Client: The target is a TF-B3 domain-containing protein from the grass family: MFDKVVTPSDVGKLNRLVIPKQHAEKYFPLDATANEKGLLLSFEDRTGKLWRFRYSYWNSSQSYVMTKGWSRFVKEKRLDAGDTVSFCRGAAEATRDRLFIDWKRRADL

The starting binder is a nanobody: EVQLVESGGGLVEAGGSLRLSCVASGLIEEINGMAWFRQVPGQEREFVSHIRFLDGKTYYADSVKGRFTISRDNAKNAMYLQMNELKPDDTAVYYCAARPLLSFRPIRPSDADFWGQGTQVTVSS

Co-folded model of the target and the binder:
């Protein structure tokens, strides 16, 4: 679906990933009024492990964020600023309702 | 764990209306959609309607489009099915179902993880 190069804030003490608004509104169009506390979304990594993040809209910063569970992903994958995370939906008939998360290290110069 | 309790079934004359309710309890923050299925004895459960929680998108079986309306009350953790212009062919046990995962299509019985006990709807001619 889309990639994001994570920022220092995304991997720091704020314990959240900001989803760019254009991607959030295209791929995860949250009805924030009906889901005031957000929703738990499940993503499968390449090893088959499920990661659950709370997906919410924060009125204070007018941004879409992944929170609950995100800091554990950062810690387990040892994610650093400049690394890329990828969000995908399954392409095959059997997987088209499944969500996937992947990441790759920033390339060296 | 999620528990689902249906209500609102009963006997109604053809052309009449009923409103089914389904109240969810337990770990409800883990649900990303709810649906109605129906079953006539000796047949497989048939999809009726589904509402996706993310964006409120609704799905309907062709046989009920324009007559049935699915809705959600997030404050009460409830889902409703307004059934209008009821026909004898709508007679069945109606089941509430819930799915932890998002869906981008009408769900099948195998896609639901949680089920209610069912409520009987009988439409007389």
């Amino acid at each position: 679906m889309f990639d994001k190069v994570v920022t220092p804030s995304d991997v720091g003490k704020l314990n959240r990933l900001v989803i760019p608004k254009q991607h959030a509104e295209k791929y995860f169009p949250l009805d924030a009024t009906a889901n005031e506390k957000g929703l738990l979304l499940s993503f499968e990594d390449r090893t088959g492990k499920l990661w659950r993040f709370r997906y919410s809209y924060w009125n204070s910063s007018q941004s879409y964020v992944m929170t609950k569970g995100w800091s554990r992903f950062v810690k387990e994958k040892r994610l650093d600023a400049g690394d890329t995370v990828s969000f995908c939906r399954g392409a095959a008939e059997a997987t088209r309702d499944r969500l996937f998360i992947d990441w790759k290290r920033r390339a060296d110069l | 764990e999620v528990q689902l309790v249906e209500s609102g079934g009963g006997l109604v004359e053809a052309g009449g209306s009923l409103r089914l309710s389904c109240v969810a309890s337990g770990l409800i923050e883990e649900i990303n959609g709810m649906a109605w299925f129906r079953q006539v004895p000796g047949q497989e459960r048939e999809f009726v309607s589904h509402i996706r929680f993310l964006d409120g998108k609704t799905y309907y079986a062709d046989s009920v489009k324009g007559r049935f309306t699915i809705s959600r009350d997030n404050a009460k953790n409830a889902m409703y099915l307004q059934m209008n212009e009821l026909k004898p062919d709508d007679t069945a046990v109606y089941y509430c179902a819930a799915r932890p995962l998002l869906s981008f299509r009408p769900i099948r019985p195998s896609d639901a993880d949680f089920w209610g006990q069912g409520t009987q709807v009988t439409v007389s001619s």

Where do they meet?

Consultant: The site spans target strand residues, including L39 to S42 and L99, and target loops around P29, N35 and D97. Numbering is sequential along each chain, and residues are the binder's unless I call them the target's. All structures and effects on binding here are a model's predictions, plausible perhaps, but not measurements.

Client: What does R105->G do in CDR3?

Consultant: The candidate ranks far worse. R105 forms salt bridges with target E93 and D97 while lying against target R96, a like charge. Glycine leaves no reliable pose, perhaps because this design needs those bridges or a stiffer loop.

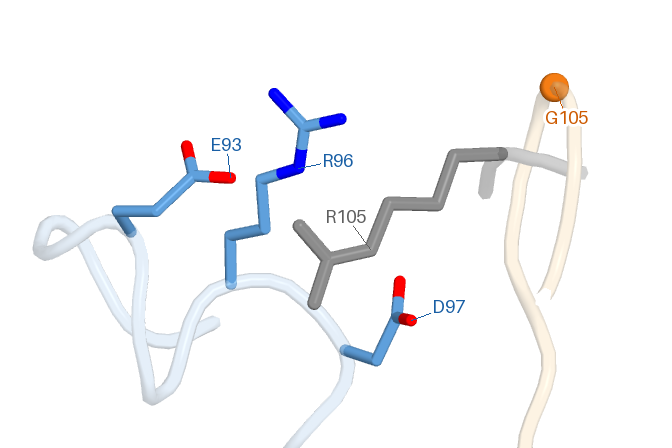
R105->G overlaid on the earlier pose near target E93, R96 and D97, with the old side chain gray, the new orange and the target blue. These views use one predicted model apiece and draw its polar contacts as dashes; the text follows the consensus of the predictions, so the two can differ.

Client: And E29->L in CDR1 with P100->R in CDR3?

Consultant: The modelled interface improves, making this the incumbent, the design that later changes build on. E29 only grazes target L40 and R54, whereas L29 rests against target K37. P100 has no stable contact, and R100 sits near the similarly charged target R52. The new packing may help, but neither change can be credited alone.

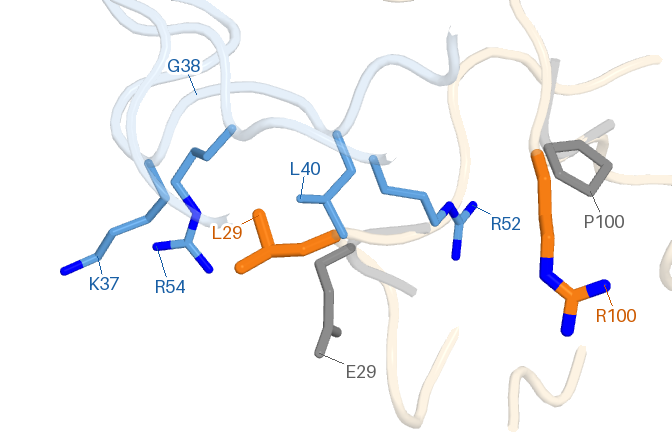
E29->L and P100->R with target K37, L40, R52 and R54.

Client: What about L29->D?

Consultant: It ranks about the same, so L29 stays. Aspartate exchanges packing on target K37 for a salt bridge with target R54, apparently an even trade.

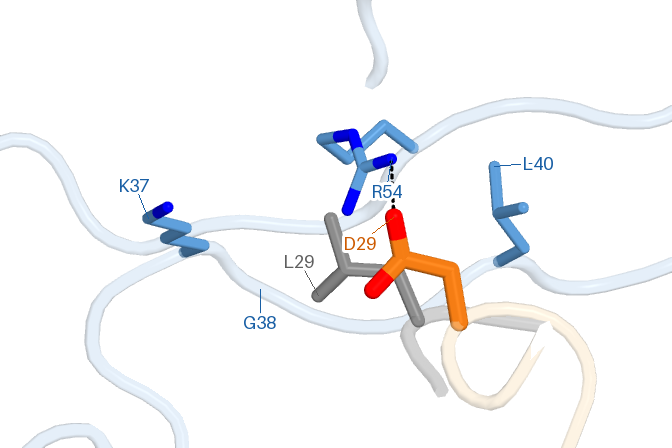
L29->D with target K37 and R54.

Client: How does D55->Y fare in CDR2?

Consultant: The modelled interface deteriorates sharply. D55 rests on target P29, while tyrosine meets target S42 and D97 to L99 in a shifted pose. Hydrogen bonds to target D31 and N35 disappear, suggesting that the large ring cannot fit the original arrangement.

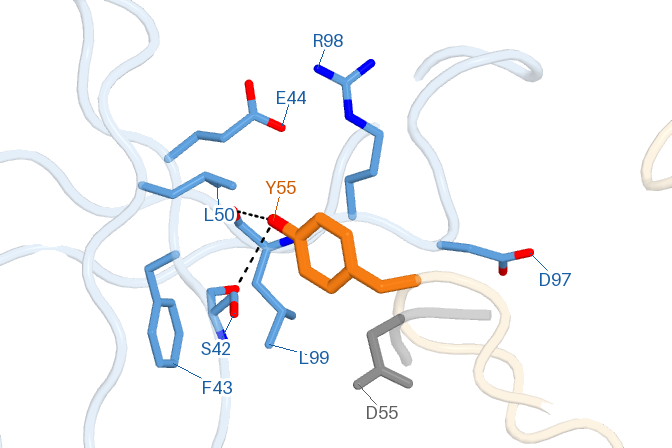
D55->Y with target S42 and D97 to L99, the old binder overlaid on the new pose.

Client: Suppose L54->K in CDR2 accompanies R105->G?

Consultant: That candidate ranks far worse, with no dependable pose. L54 nestles among target F28, P29, L30, L39 and Y55, a largely nonpolar patch likely to disfavor a charge. The R105 salt bridge to target E93 is also removed, so the blame cannot be divided.

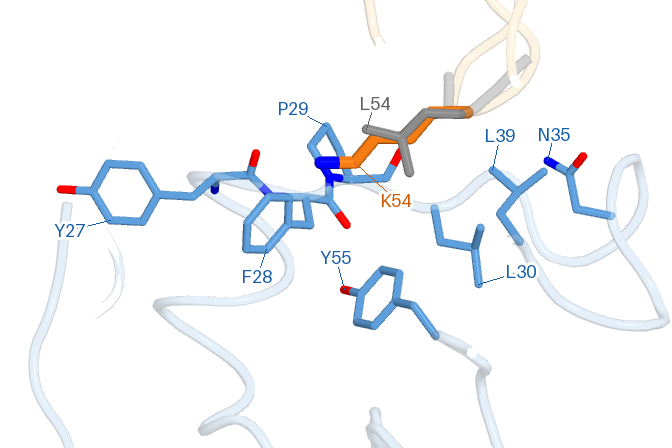
L54->K overlaid on the earlier pose near target F28, P29, L30, L39 and Y55.

Client: What happens with I107->M in CDR3?

Consultant: It is predicted to bind more tightly, and M107 joins L29 and R100 in the incumbent. Neither side chain touches the target consistently, so the contacts do not explain the gain.

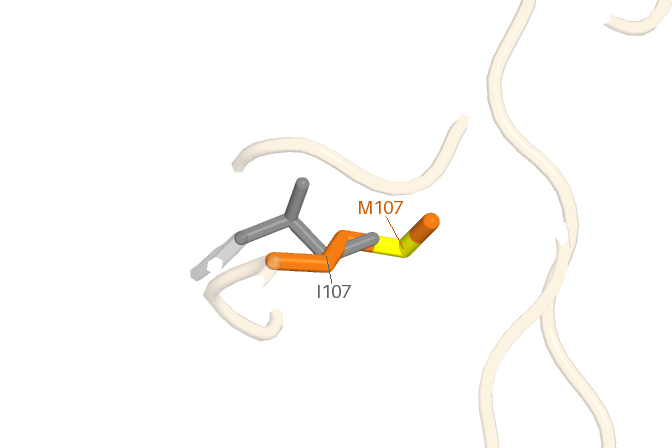
I107->M, with no target residue close enough to draw.

Client: And I31->W in CDR1 with F104->T in CDR3?

Consultant: The pair ranks far worse, and its placement is uncertain. I31 only brushes target L39, but F104 lies against target R89, D97 and L99, its backbone hydrogen bonding to that aspartate. Losing the broad aromatic surface could be responsible, as could crowding from tryptophan.

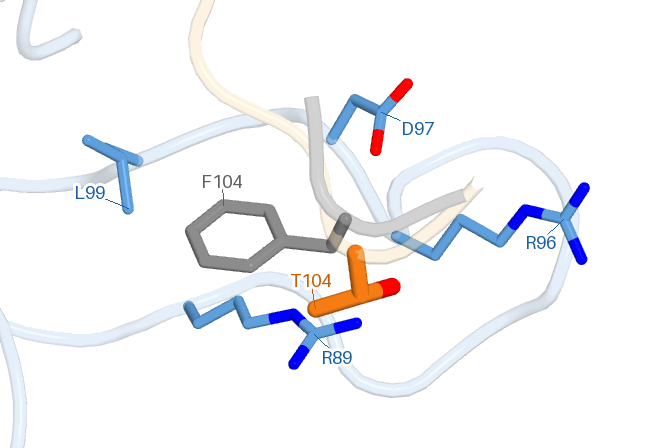
F104->T overlaid on the earlier pose near target R89, D97 and L99.

Client: What does L102->P do in CDR3?

Consultant: Predicted binding is much weaker. L102 makes only glancing contact with target L41 and D97, yet proline leaves no convincing pose. Leucine may help shape the loop in a way that proline, with its constrained backbone, cannot.

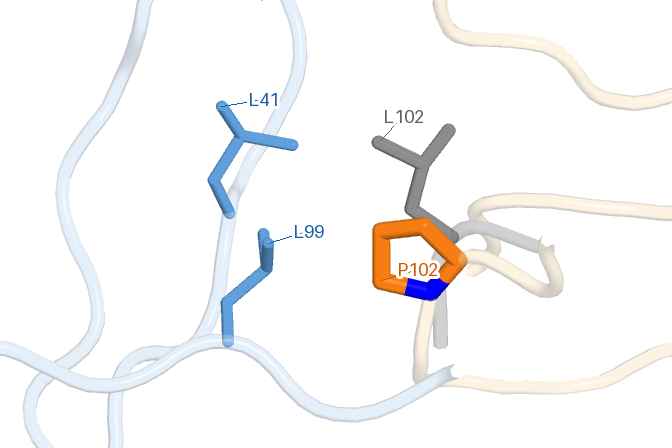
L102->P with target L41 and L99.

Client: How about D55->G?

Consultant: This ranks far worse. Packing on target P29 gives way to a backbone hydrogen bond with it. Contacts appear at target K37 and L41, but L54 loses its hold on target L30 and D31, and F53 its bond to target N35. Taken with the tyrosine result, this suggests that aspartate keeps CDR2 positioned for its neighbors.

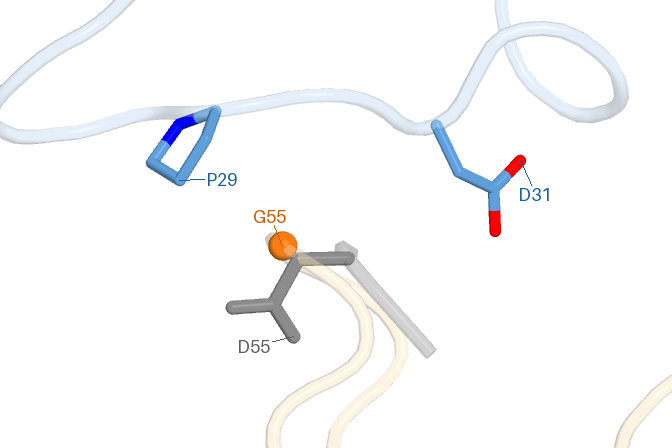
D55->G with target P29 and D31.

Client: And N32->T in CDR1?

Consultant: Predicted binding is essentially unchanged, and the incumbent keeps N32. Asparagine hydrogen bonds to the backbone of target L40, while threonine merely skims target L39 and L40. That bond seems dispensable.

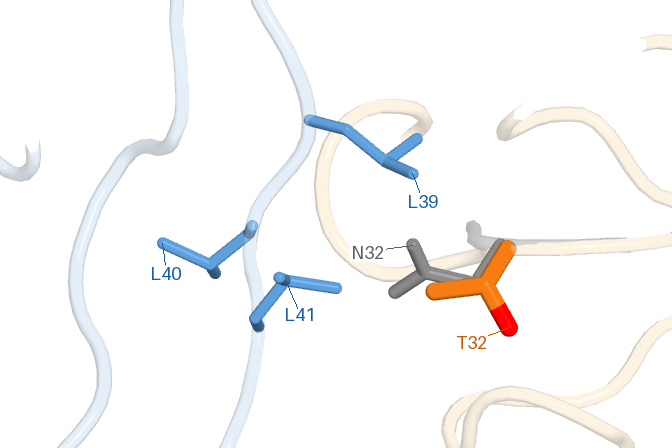
N32->T with target L39, L40 and L41.

Client: What comes of L54->R?

Consultant: It is predicted to bind far more weakly, with no trustworthy pose. Leucine fits the patch around target F28 and L39, and its backbone bonds to that of target D31. Arginine is probably too long and too polar for that setting.

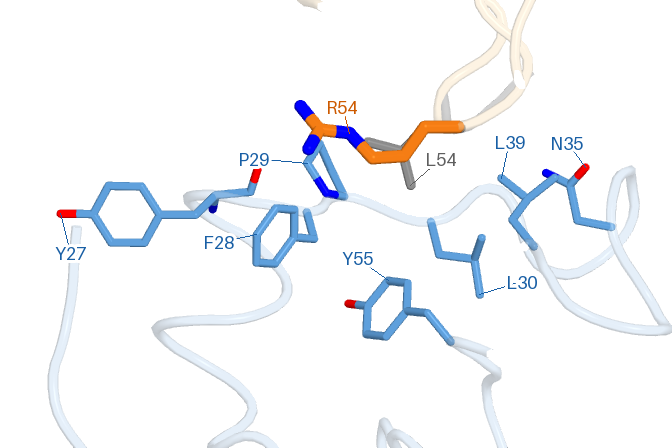
L54->R overlaid on the earlier pose near target F28, P29, L30, L39 and Y55.

Client: What about L102->R together with F104->H?

Consultant: The candidate ranks far worse and cannot be placed with confidence. A charge replaces the leucine near target L41, and a smaller, more polar ring replaces the phenylalanine on target R89 and L99. Either could spoil the nonpolar fit.

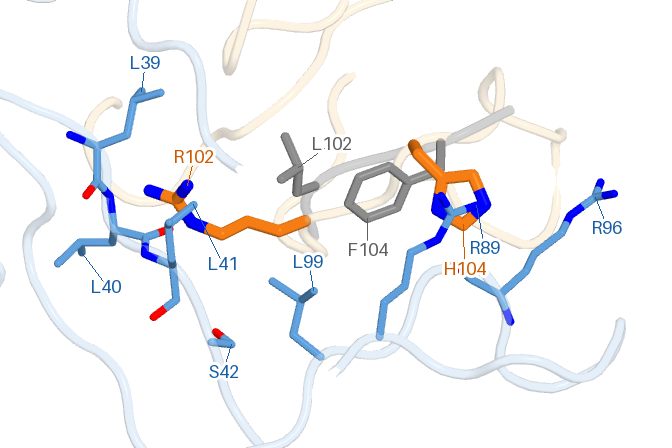
L102->R and F104->H overlaid on the earlier pose near target L41, R89 and L99.

Client: And N32->I with R105->K?

Consultant: The modelled interface deteriorates greatly. Isoleucine trades the hydrogen bond to target L40 for packing on target L39 and L41. Lysine keeps the positive charge but loses the bridges to target E93 and D97, lying against target R96 instead. R99 and F104 also lose contacts with target D97. A disturbed CDR3 is a plausible cause, though the effects of the changes cannot be separated.

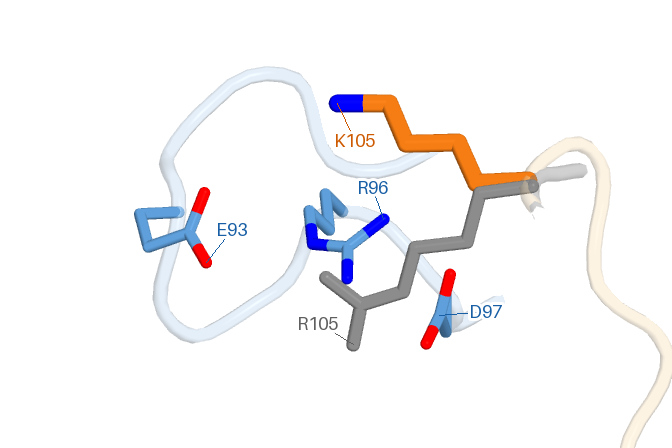
R105->K with target E93, R96 and D97.

Client: How does F53->I fare in CDR2?

Consultant: It ranks worse. Both residues touch target L39 and bond through their backbone to target N35, and L29 even gains a backbone bond with target L40. The contacts offer no clear explanation.

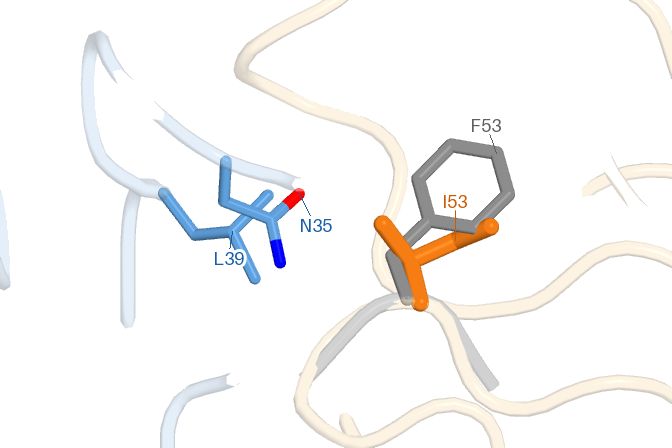
F53->I with target N35 and L39.

Client: What does R108->Y do in CDR3?

Consultant: The ranking holds about level, so R108 stays. Neither residue has a lasting target contact. R105 loses its bridge to target E93, apparently at little cost.

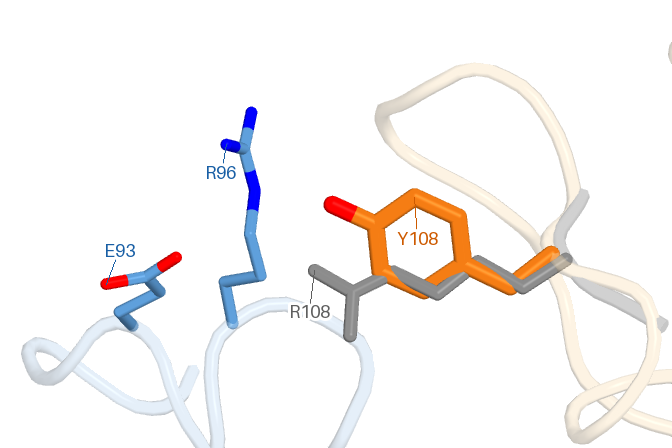
R108->Y with target E93 and R96.

Client: And L102->Y?

Consultant: Binding is predicted to be far weaker, and no reliable pose emerges. Although leucine only brushes target L41 and D97, both proline and tyrosine fare badly in its place. Its size and shape may matter more than those light contacts suggest.

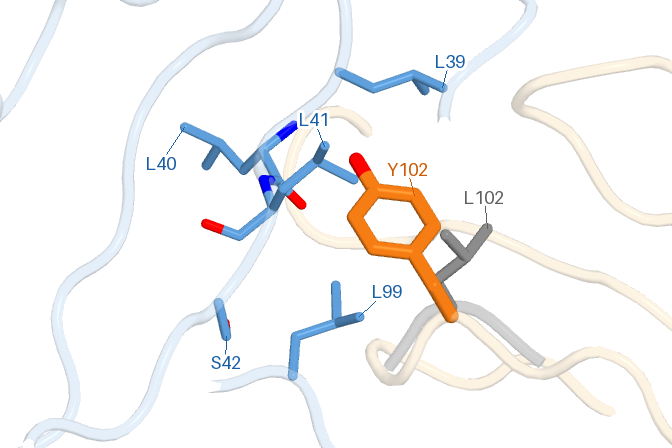
L102->Y overlaid on the earlier pose near target L39 to S42 and L99.

Client: What about L54->N?

Consultant: The modelled interface deteriorates severely. Asparagine keeps the backbone bond to target D31 and adds hydrogen bonds to target P29 and N35, but leucine's packing is gone. F53 also comes off target L39, and framework N74 stops packing against target A34. Polar bonds seem a poor substitute for covering this nonpolar patch.

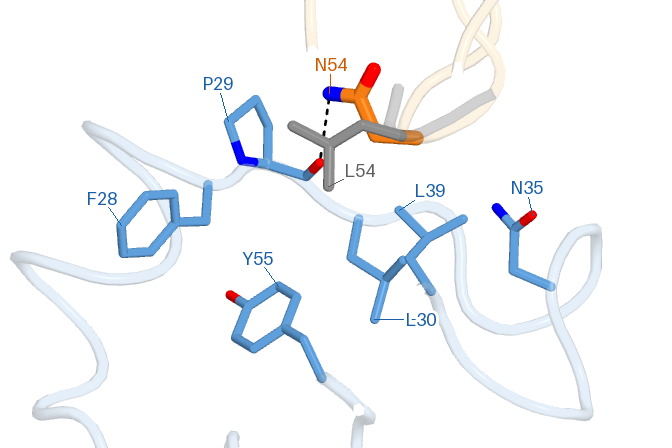
L54->N with target F28, P29, N35 and L39.

Client: How does E30->L fare in CDR1?

Consultant: It ranks far worse. E30 hardly touches target L40, and leucine finds no stable contact, with the binder adopting a different pose. Such a faint local contact does not explain so large an effect.

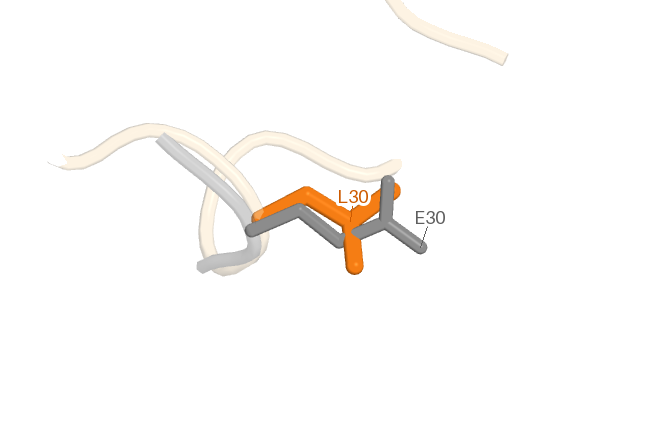
E30->L, the old binder overlaid on the new pose, with no target residue close enough to draw.

Client: What does R105->G do on the present incumbent?

Consultant: The modelled interface improves, and this candidate becomes the incumbent. The bridges to target E93 and D97 go, leaving glycine just grazing target R96 and D97. F104 stops packing against target D97 and R99 nears the like charge of target R96, but L102 now settles onto target F28 and L41. Glycine's flexibility may permit that fit. The same change ranks far worse on the starting design, so its effect appears to depend on L29, R100 or M107 being present, singly or together.

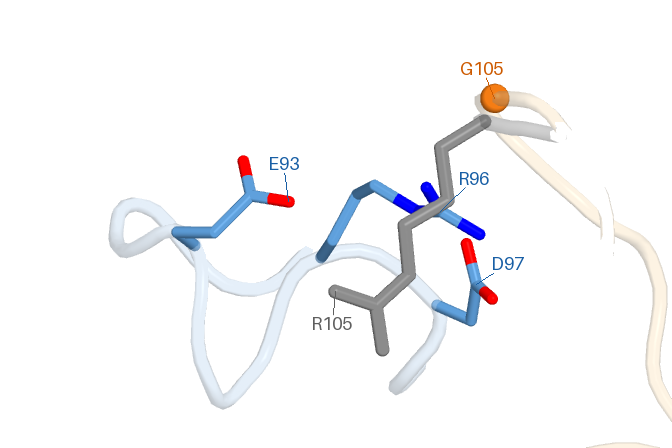
R105->G with target E93, R96 and D97.

Client: Which design is best overall?

Consultant: The one carrying E29->L, P100->R, I107->M and R105->G. It ranks far better than the start, and its interface is confidently predicted. Its sequence is: EVQLVESGGGLVEAGGSLRLSCVASGLILEINGMAWFRQVPGQEREFVSHIRFLDGKTYYADSVKGRFTISRDNAKNAMYLQMNELKPDDTAVYYCAARRLLSFGPMRPSDADFWGQGTQVTVSS

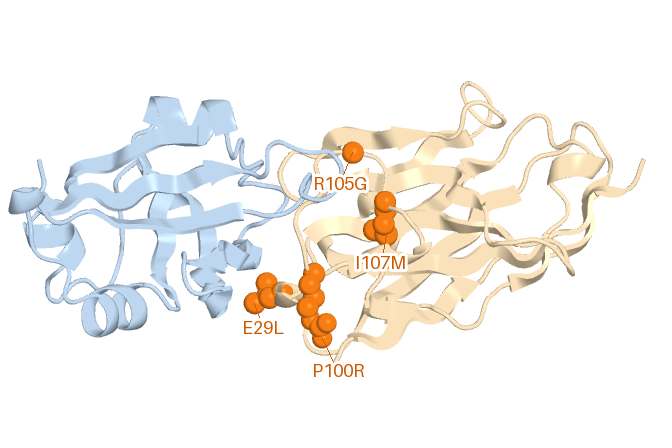
The whole final complex, target pale blue and binder pale orange, with side chains that differ from the start as orange spheres.

Client: So what does this target want from a binder?

Consultant: The predictions favor nonpolar packing bordered by hydrogen bonds. In CDR2, that means leucine at 54 on the patch around target F28, phenylalanine over isoleucine at 53 against target L39, and aspartate at 55 beside target P29. Framework R72 and N74 add hydrogen bonds to target N35 and A34.

In CDR3, they favor leucine at 102 against target F28 and L41, and probably phenylalanine at 104 against target R89 and L99, though it is never changed alone. R99 and D111 supply salt bridges to target D97 and R96, respectively. Methionine is preferred at 107, and glycine at 105 is favored only alongside the other retained changes.

Positions 29, 32 and 108 allow some variety. The predictions argue against charged or polar side chains at 54, glycine or tyrosine at 55, proline or tyrosine at 102, and leucine at 30, and against gaining new hydrogen bonds at the expense of CDR2's packing.